# Exploring a minibinder for Cas6f/Csy4

The target is the CRISPR-associated endonuclease Cas6f/Csy4 from Gammaproteobacteria.

Target sequence: MDSYCEVKALPNPEIIQSAVMAELMQTVHALLPAFEGRIGVDFPAYGQQRTLGGIVRLMGTKADIHQLYAQLMNSRTVQDYALLTEPSDIPKQVSHYVCCQRRHTRGNSHFQRLKRRHQGRGTWSDKLEQAMLEKPTLSLSLPYVALKSGSTQQTFLLFIERKPTKHRKIERFNGYGLGLEGSAVPLF

Starting binder sequence: MSEVERQILKLKEALEEKFGGSVSEEIKKRLARRGAKAVYKYHTVDPGQSIEEAMREFDRSLNRIPGISEEVKEFMLEQLREALQ

Predicted starting complex, target first:
């Protein structure tokens, strides 16, 4: 991992920054599978106004980043709403790393686990189910983007936790470029 | 309001005055966004870029928008040249 480029959401009088970032993350997700988990992302403006900020930093090998850059240049979303920077070298002397990870809401899986437990004991009832459905869904206090699933066409929230770290681990990233198994990217 | 947003609105107004309904609202918005991006890049992001490089890059960007007339393209190139000086 020695190269990067950035996609920077431009201000727009009709579309807020978080909506542009959602479109950019959809674009990134469409492109990243071709790189087989080798591309990691960071958000240099993370946490501004409790958002991801307006910058997606894409990191990988020089060859992979040059290829990704060429594909981003052809994206209508990038052409219309963002500034794409040219591939650049990651500094050779990096002392800090950052782990960007997807976090899941806990509410639905917790509800299903609890329902199965009560059903196994014969204590599930309409009154208990109604009481549980009336509990607020747990939400994460993290920046997110609202995305559409390609397989179900349903909207979901992609919550992202960004944590500084001093350790570099196995560099494996998902289709959004988020860390798997604590994978981290250089912080610079 | 940011300088990028001001440029978008300025370019949209110029397009409306020049072409009105002969250019669709969607195309006017796309042209204005791309023009404002070119101005922002030249003045703020890449101070080493020449005007000629900026104009060539913008020309290529306009060629990716299907169905714009040569008159519309030339108007946008003129608007960019004025904004970069």

All structures and binding effects here are computed, and only experiments could confirm them.

## Trial 1: p.Glu5Arg/p.Glu26Lys

Problem: Starting from this binder as the template, what does reversing the charges at positions 5 and 26 do?

Solution: It brings a large predicted loss, so the template stays. Arg5 still touches target Pro11 and Pro13 but loses target Asn12. Lys26 gives up the salt bridge to target Arg76 and may repel it, though either change could be responsible.

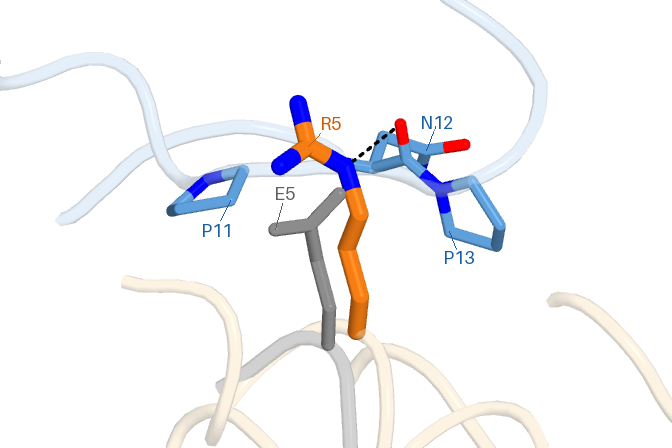
The p.Glu5Arg change beside target Pro11, Asn12 and Pro13, with the old side chain gray, the new one orange and target residues blue. Here and below, any dashes link polar atoms that lie close in one sampled model; the description keeps to bonds found in a majority of the models.

## Trial 2: p.Glu26Asp/p.Arg64Lys

Problem: What if binder positions 26 and 64 change shape but keep their charges?

Solution: This is a better predicted binder and becomes the template. Lys64 keeps the hydrogen bond to the target's Met73 backbone and adds one to its Asn74. The shorter Asp26 has no lasting contact with target Arg76, so that salt bridge appears dispensable.

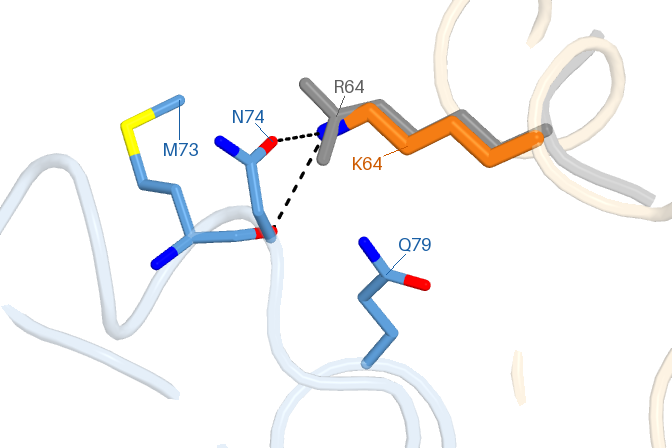
The p.Arg64Lys change with target Met73, Asn74 and Gln79.

## Trial 3: p.Glu16Ala/p.Arg33Tyr

Problem: How do alanine in helix 1 and tyrosine in helix 2 fare?

Solution: They are predicted to boost binding, and both enter the template. Tyr33 gives up arginine's salt bridge and backbone hydrogen bond to target Asp80, but still lies against target Asp80 and Tyr81. It also touches target Asn12 and hydrogen-bonds to target Glu14. The ring may suit this surface, although binder position 16, which has no stable contact before or after, could contribute indirectly.

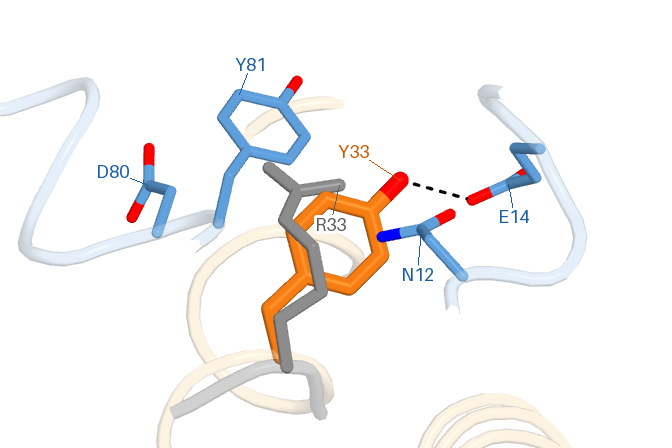
The p.Arg33Tyr change with target Asn12, Glu14, Asp80 and Tyr81.

## Trial 4: p.Lys37Thr/p.Lys41Ile

Problem: What happens when these helix 2 lysines become uncharged, branched residues?

Solution: The result is a large predicted loss, with no reliable binding mode. In the template, Lys37 rests against target Leu10 and Leu83 and hydrogen-bonds to the target backbone at Val78, Gln79 and Ala82. Threonine probably cannot reach that far. Binder Lys41 only grazes target Leu83, making position 37 the likelier cause.

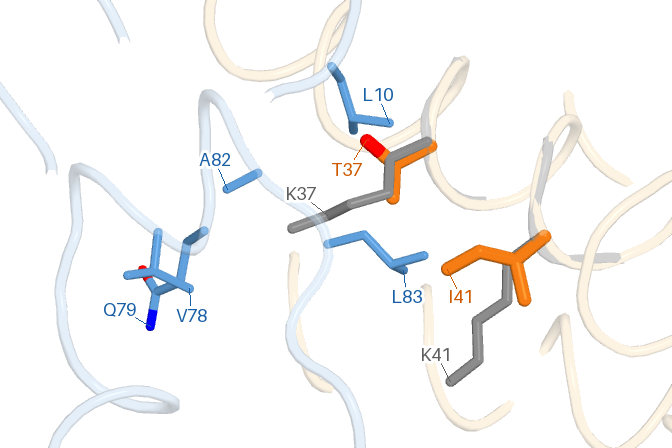
The p.Lys37Thr/p.Lys41Ile variant laid onto the template's pose, with target Leu10, Val78, Gln79, Ala82 and Leu83.

## Trial 5: p.Leu9Val/p.Lys29Met

Problem: What follows from valine at binder position 9 and methionine at 29?

Solution: This is a much poorer predicted binder. The shorter Val9 loses leucine's contact with target Pro13. Met29 still touches target Glu14 but has no charge to complement it. Binder Tyr33 also trades its bond to target Glu14 for backbone bonds, so several causes are plausible.

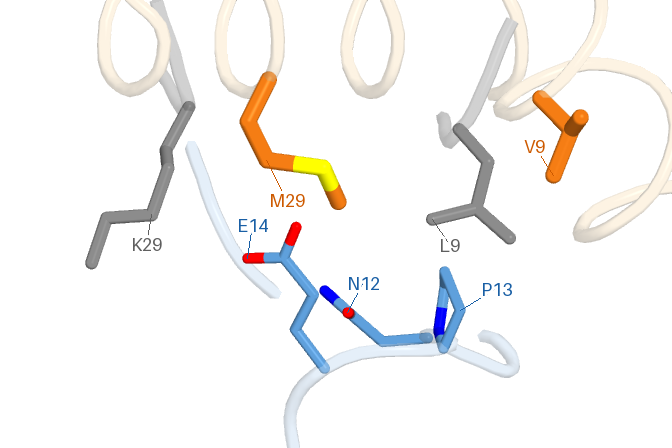
The p.Leu9Val/p.Lys29Met changes with target Asn12, Pro13 and Glu14.

## Trial 6: p.Tyr33Phe/p.Lys64Arg

Problem: What if binder position 33 loses its hydroxyl and 64 returns to arginine?

Solution: Predicted binding holds about level, and the template stays. Phe33 lacks the hydrogen bond to target Glu14 but lies against target Leu10 and the stretch from Gln79 to Ala82, which may compensate. Arg64 bonds to the target's Met73 backbone, as lysine does.

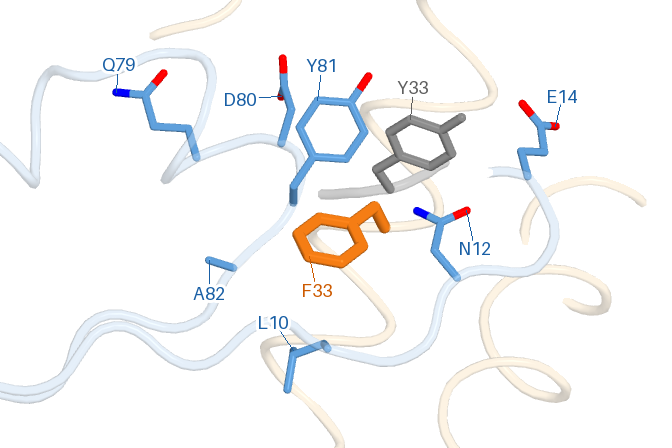
The p.Tyr33Phe change with target Leu10, Asn12, Glu14 and Gln79 through Ala82.

## Trial 7: p.Ser2Asp/p.Glu5Leu

Problem: How does the binder respond to these changes near its N-terminus?

Solution: They are predicted to diminish binding sharply, leaving its placement uncertain. The template's Ser2 touches target Pro11, and its Glu5 lies along target Pro11, Asn12 and Pro13. This partly polar loop may suit the original side chains better, but neither change is isolated.

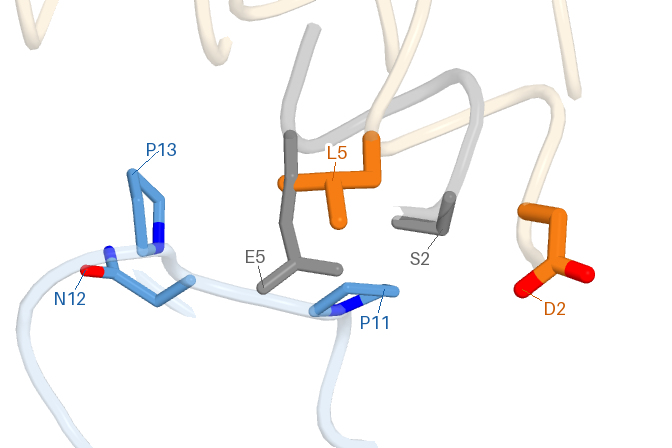
The p.Ser2Asp/p.Glu5Leu changes with target Pro11, Asn12 and Pro13.

## Trial 8: p.Val4Ser/p.Lys12Arg

Problem: What do serine and arginine do in helix 1?

Solution: They cause a large predicted loss. Binder Arg12 preserves lysine's salt bridge to target Glu14, whereas Ser4 hardly reaches target Pro11. Losing valine's nonpolar contact with the proline ring is the likelier explanation.

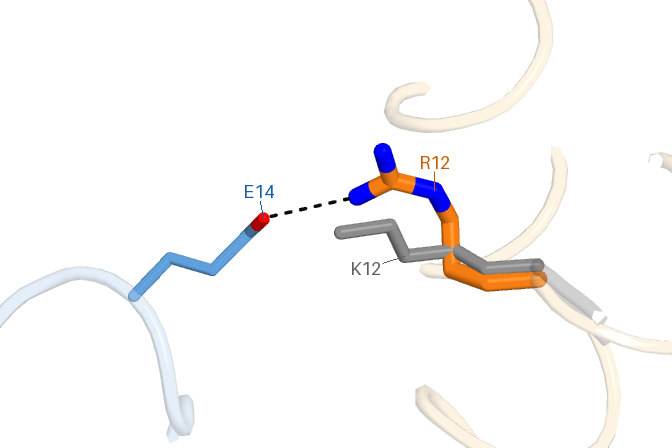
The p.Lys12Arg change with target Glu14.

## Trial 9: p.Arg34Asn

Problem: What is the effect of asparagine at position 34 in helix 2?

Solution: A much poorer predicted binder results, with no dependable pose. The template's Arg34 lies against target Gln79, hydrogen-bonds to it and forms a salt bridge with target Asp80. Short, neutral asparagine presumably cannot reproduce that arrangement.

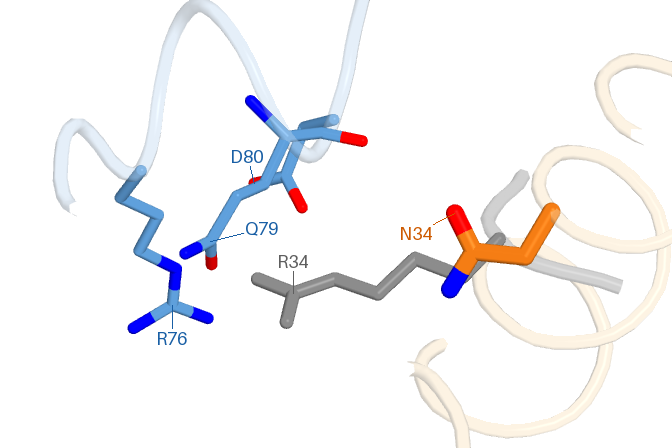
The p.Arg34Asn change with target Arg76, Gln79 and Asp80.

## Trial 10: p.Lys64Ser

Problem: What does a small polar residue do at position 64 in helix 3?

Solution: Predicted binding is essentially unchanged, so the template keeps lysine. Ser64 hydrogen-bonds to target Gln79 in place of the target's Met73 backbone, suggesting that neither length nor charge is required here.

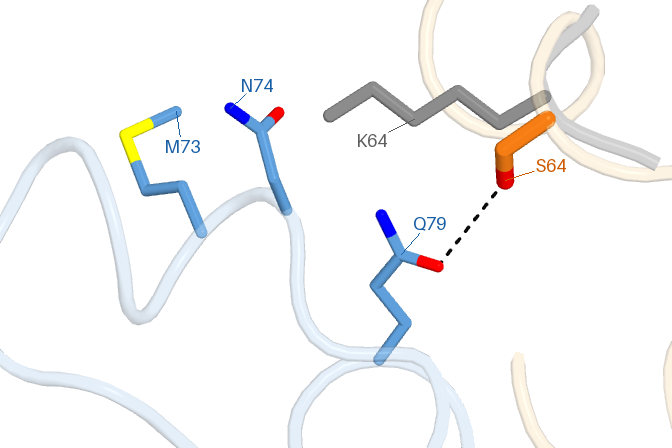
The p.Lys64Ser change with target Met73, Asn74 and Gln79.

## Trial 11: p.Tyr33Trp/p.Lys37Val

Problem: How do tryptophan and valine fare in helix 2?

Solution: The predicted loss is large, and the binder has no convincing placement. Val37 cannot make lysine's side-chain bonds to the target backbone. Trp33 might also crowd tyrosine's site between target Asn12 and Tyr81, but its own effect is unknown.

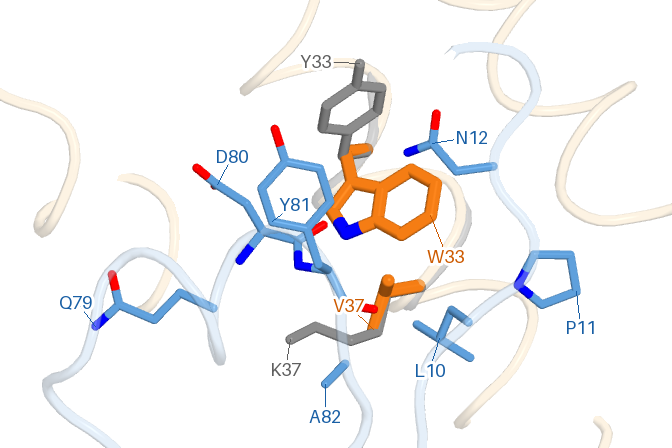
The p.Tyr33Trp/p.Lys37Val variant laid onto the template's pose, with target Leu10 through Asn12 and Gln79 through Ala82.

## Trial 12: p.Leu9Ile/p.Lys37Arg

Problem: What comes of conservative changes at binder positions 9 and 37?

Solution: They are predicted to diminish binding greatly, with no trustworthy pose. Arginine keeps the charge, but its broad, flat tip may not fit where lysine's compact amine meets the target backbone. Ile9 could also disturb leucine's contact with target Pro13.

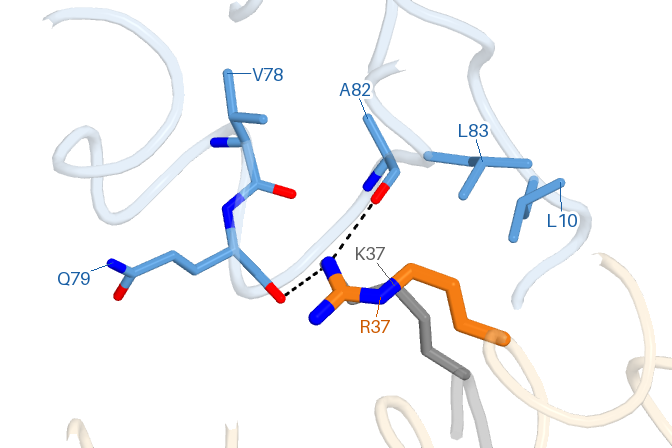
The p.Lys37Arg change with target Leu10, Val78, Gln79, Ala82 and Leu83.

## Trial 13: p.Leu31Ala

Problem: What happens when position 31 in helix 2 shrinks to alanine?

Solution: This gives a predicted gain and becomes the template. Neither residue holds a contact with the target, so the effect is probably indirect. Binder Arg30 now lies against target Asp80, and binder Tyr33 against target Glu14, while binder Lys64 loses its bond to the target's Met73 backbone. Helix 2 may settle slightly differently.

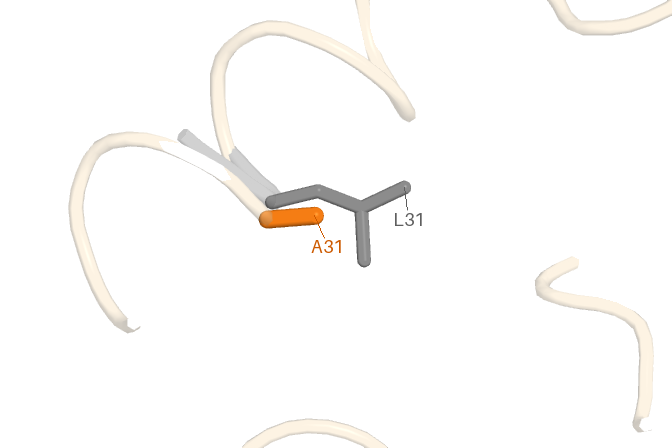
The p.Leu31Ala change, with no target residue close enough to draw.

## Trial 14: p.Lys37Gln

Problem: What does glutamine do at binder position 37?

Solution: It makes a far poorer predicted binder, whose position is unresolved. Glutamine can donate hydrogen bonds, but it is shorter and neutral. As the only change, it supports the inference that the target backbone at Val78, Gln79 and Ala82 favors lysine's charged amine.

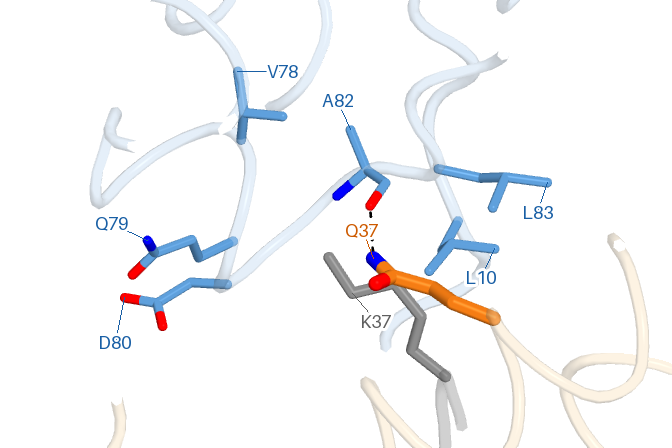
The p.Lys37Gln change with target Leu10, Val78, Gln79, Asp80, Ala82 and Leu83.

## Trial 15: p.Arg34Lys

Problem: How does lysine compare with arginine at binder position 34?

Solution: Lysine brings a large predicted loss and no reliable pose. Charge alone seems insufficient: engaging target Gln79 and Asp80 together probably takes arginine's reach and branched hydrogen-bonding tip.

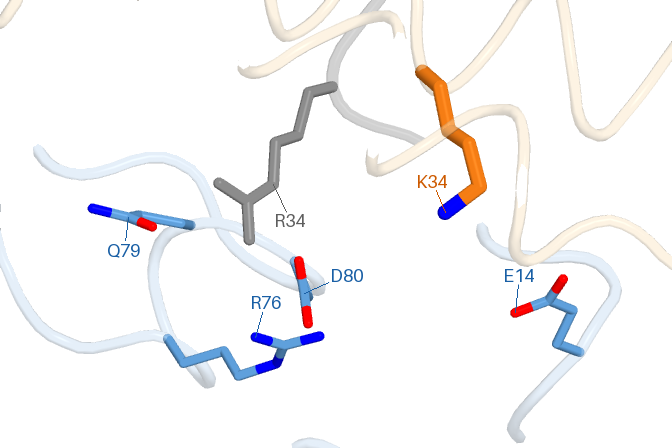
The p.Arg34Lys change with target Glu14, Arg76, Gln79 and Asp80.

## Trial 16: p.Lys37Glu/p.Lys64Leu

Problem: What if binder position 37 turns acidic and 64 nonpolar?

Solution: The pair is predicted to diminish binding severely, with no clear binding mode. Glu37 would probably repel the target's backbone carbonyl oxygens. Leu64 also cannot make lysine's hydrogen bond to target Asn74, though that position has tolerated other changes.

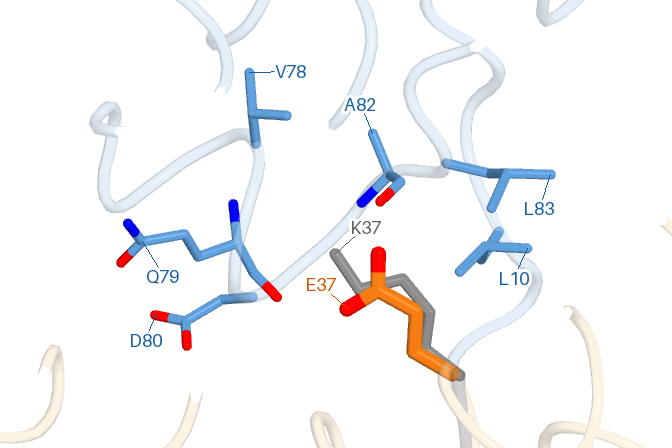
The p.Lys37Glu change laid onto the template's pose, with target Leu10, Val78, Gln79, Asp80, Ala82 and Leu83.

## Trial 17: p.Arg30Ile/p.Lys64Arg

Problem: How do isoleucine in helix 2 and arginine in helix 3 work together?

Solution: They give a large predicted loss. Ile30 loses the contacts with target Arg76 and Asp80 and only brushes target Ile15. Arg64 leaves target Asn74 for target Arg76, Gln79 and Asp80, while binder Glu5 slips off target Asn12 and Pro13. Since earlier designs tolerate Arg64, removing Arg30 is the likelier cause.

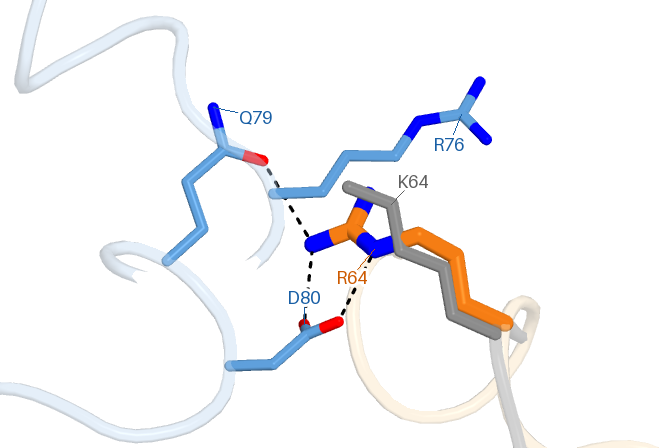
The p.Lys64Arg change with target Arg76, Gln79 and Asp80, the old binder laid onto the new pose.

## The resulting design

The best design is the template from trial 13, carrying p.Glu16Ala/p.Glu26Asp/p.Leu31Ala/p.Arg33Tyr/p.Arg64Lys. It is a far better predicted binder than the start, with a confidently modelled interface.

Final binder sequence: MSEVERQILKLKEALAEKFGGSVSEDIKKRAAYRGAKAVYKYHTVDPGQSIEEAMREFDRSLNKIPGISEEVKEFMLEQLREALQ

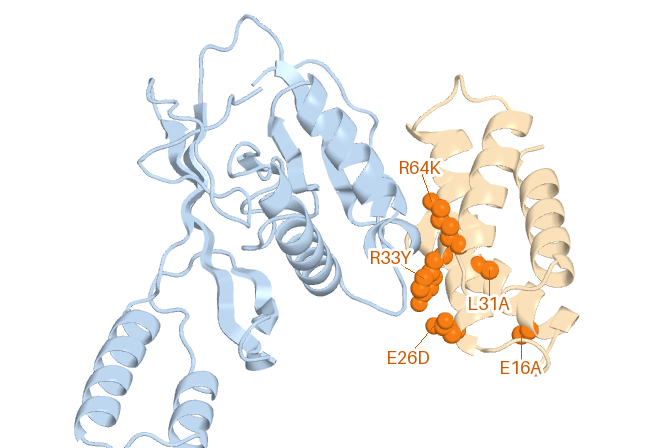
The final complex, with the target pale blue, the binder pale orange and side chains that differ from the start as orange spheres.

## What this target wants

The predictions most clearly favor binder Lys37 against the target backbone at Val78, Gln79 and Ala82, and binder Arg34 against target Gln79 and Asp80. Even charge-preserving replacements look risky at both.

Paired changes offer more tentative support for binder Arg30 beside target Asp80, for tyrosine or phenylalanine at binder position 33, and for keeping binder Val4, Glu5 and Leu9 along the target's Pro11–Pro13 loop. Alanine is favored over leucine at binder position 31, while 64 accepts lysine, arginine or serine.

The predictions argue against shortening the nonpolar side chains that face the target's prolines, and against removing the binder's positive charges beside target Asp80 at positions 30 and 34.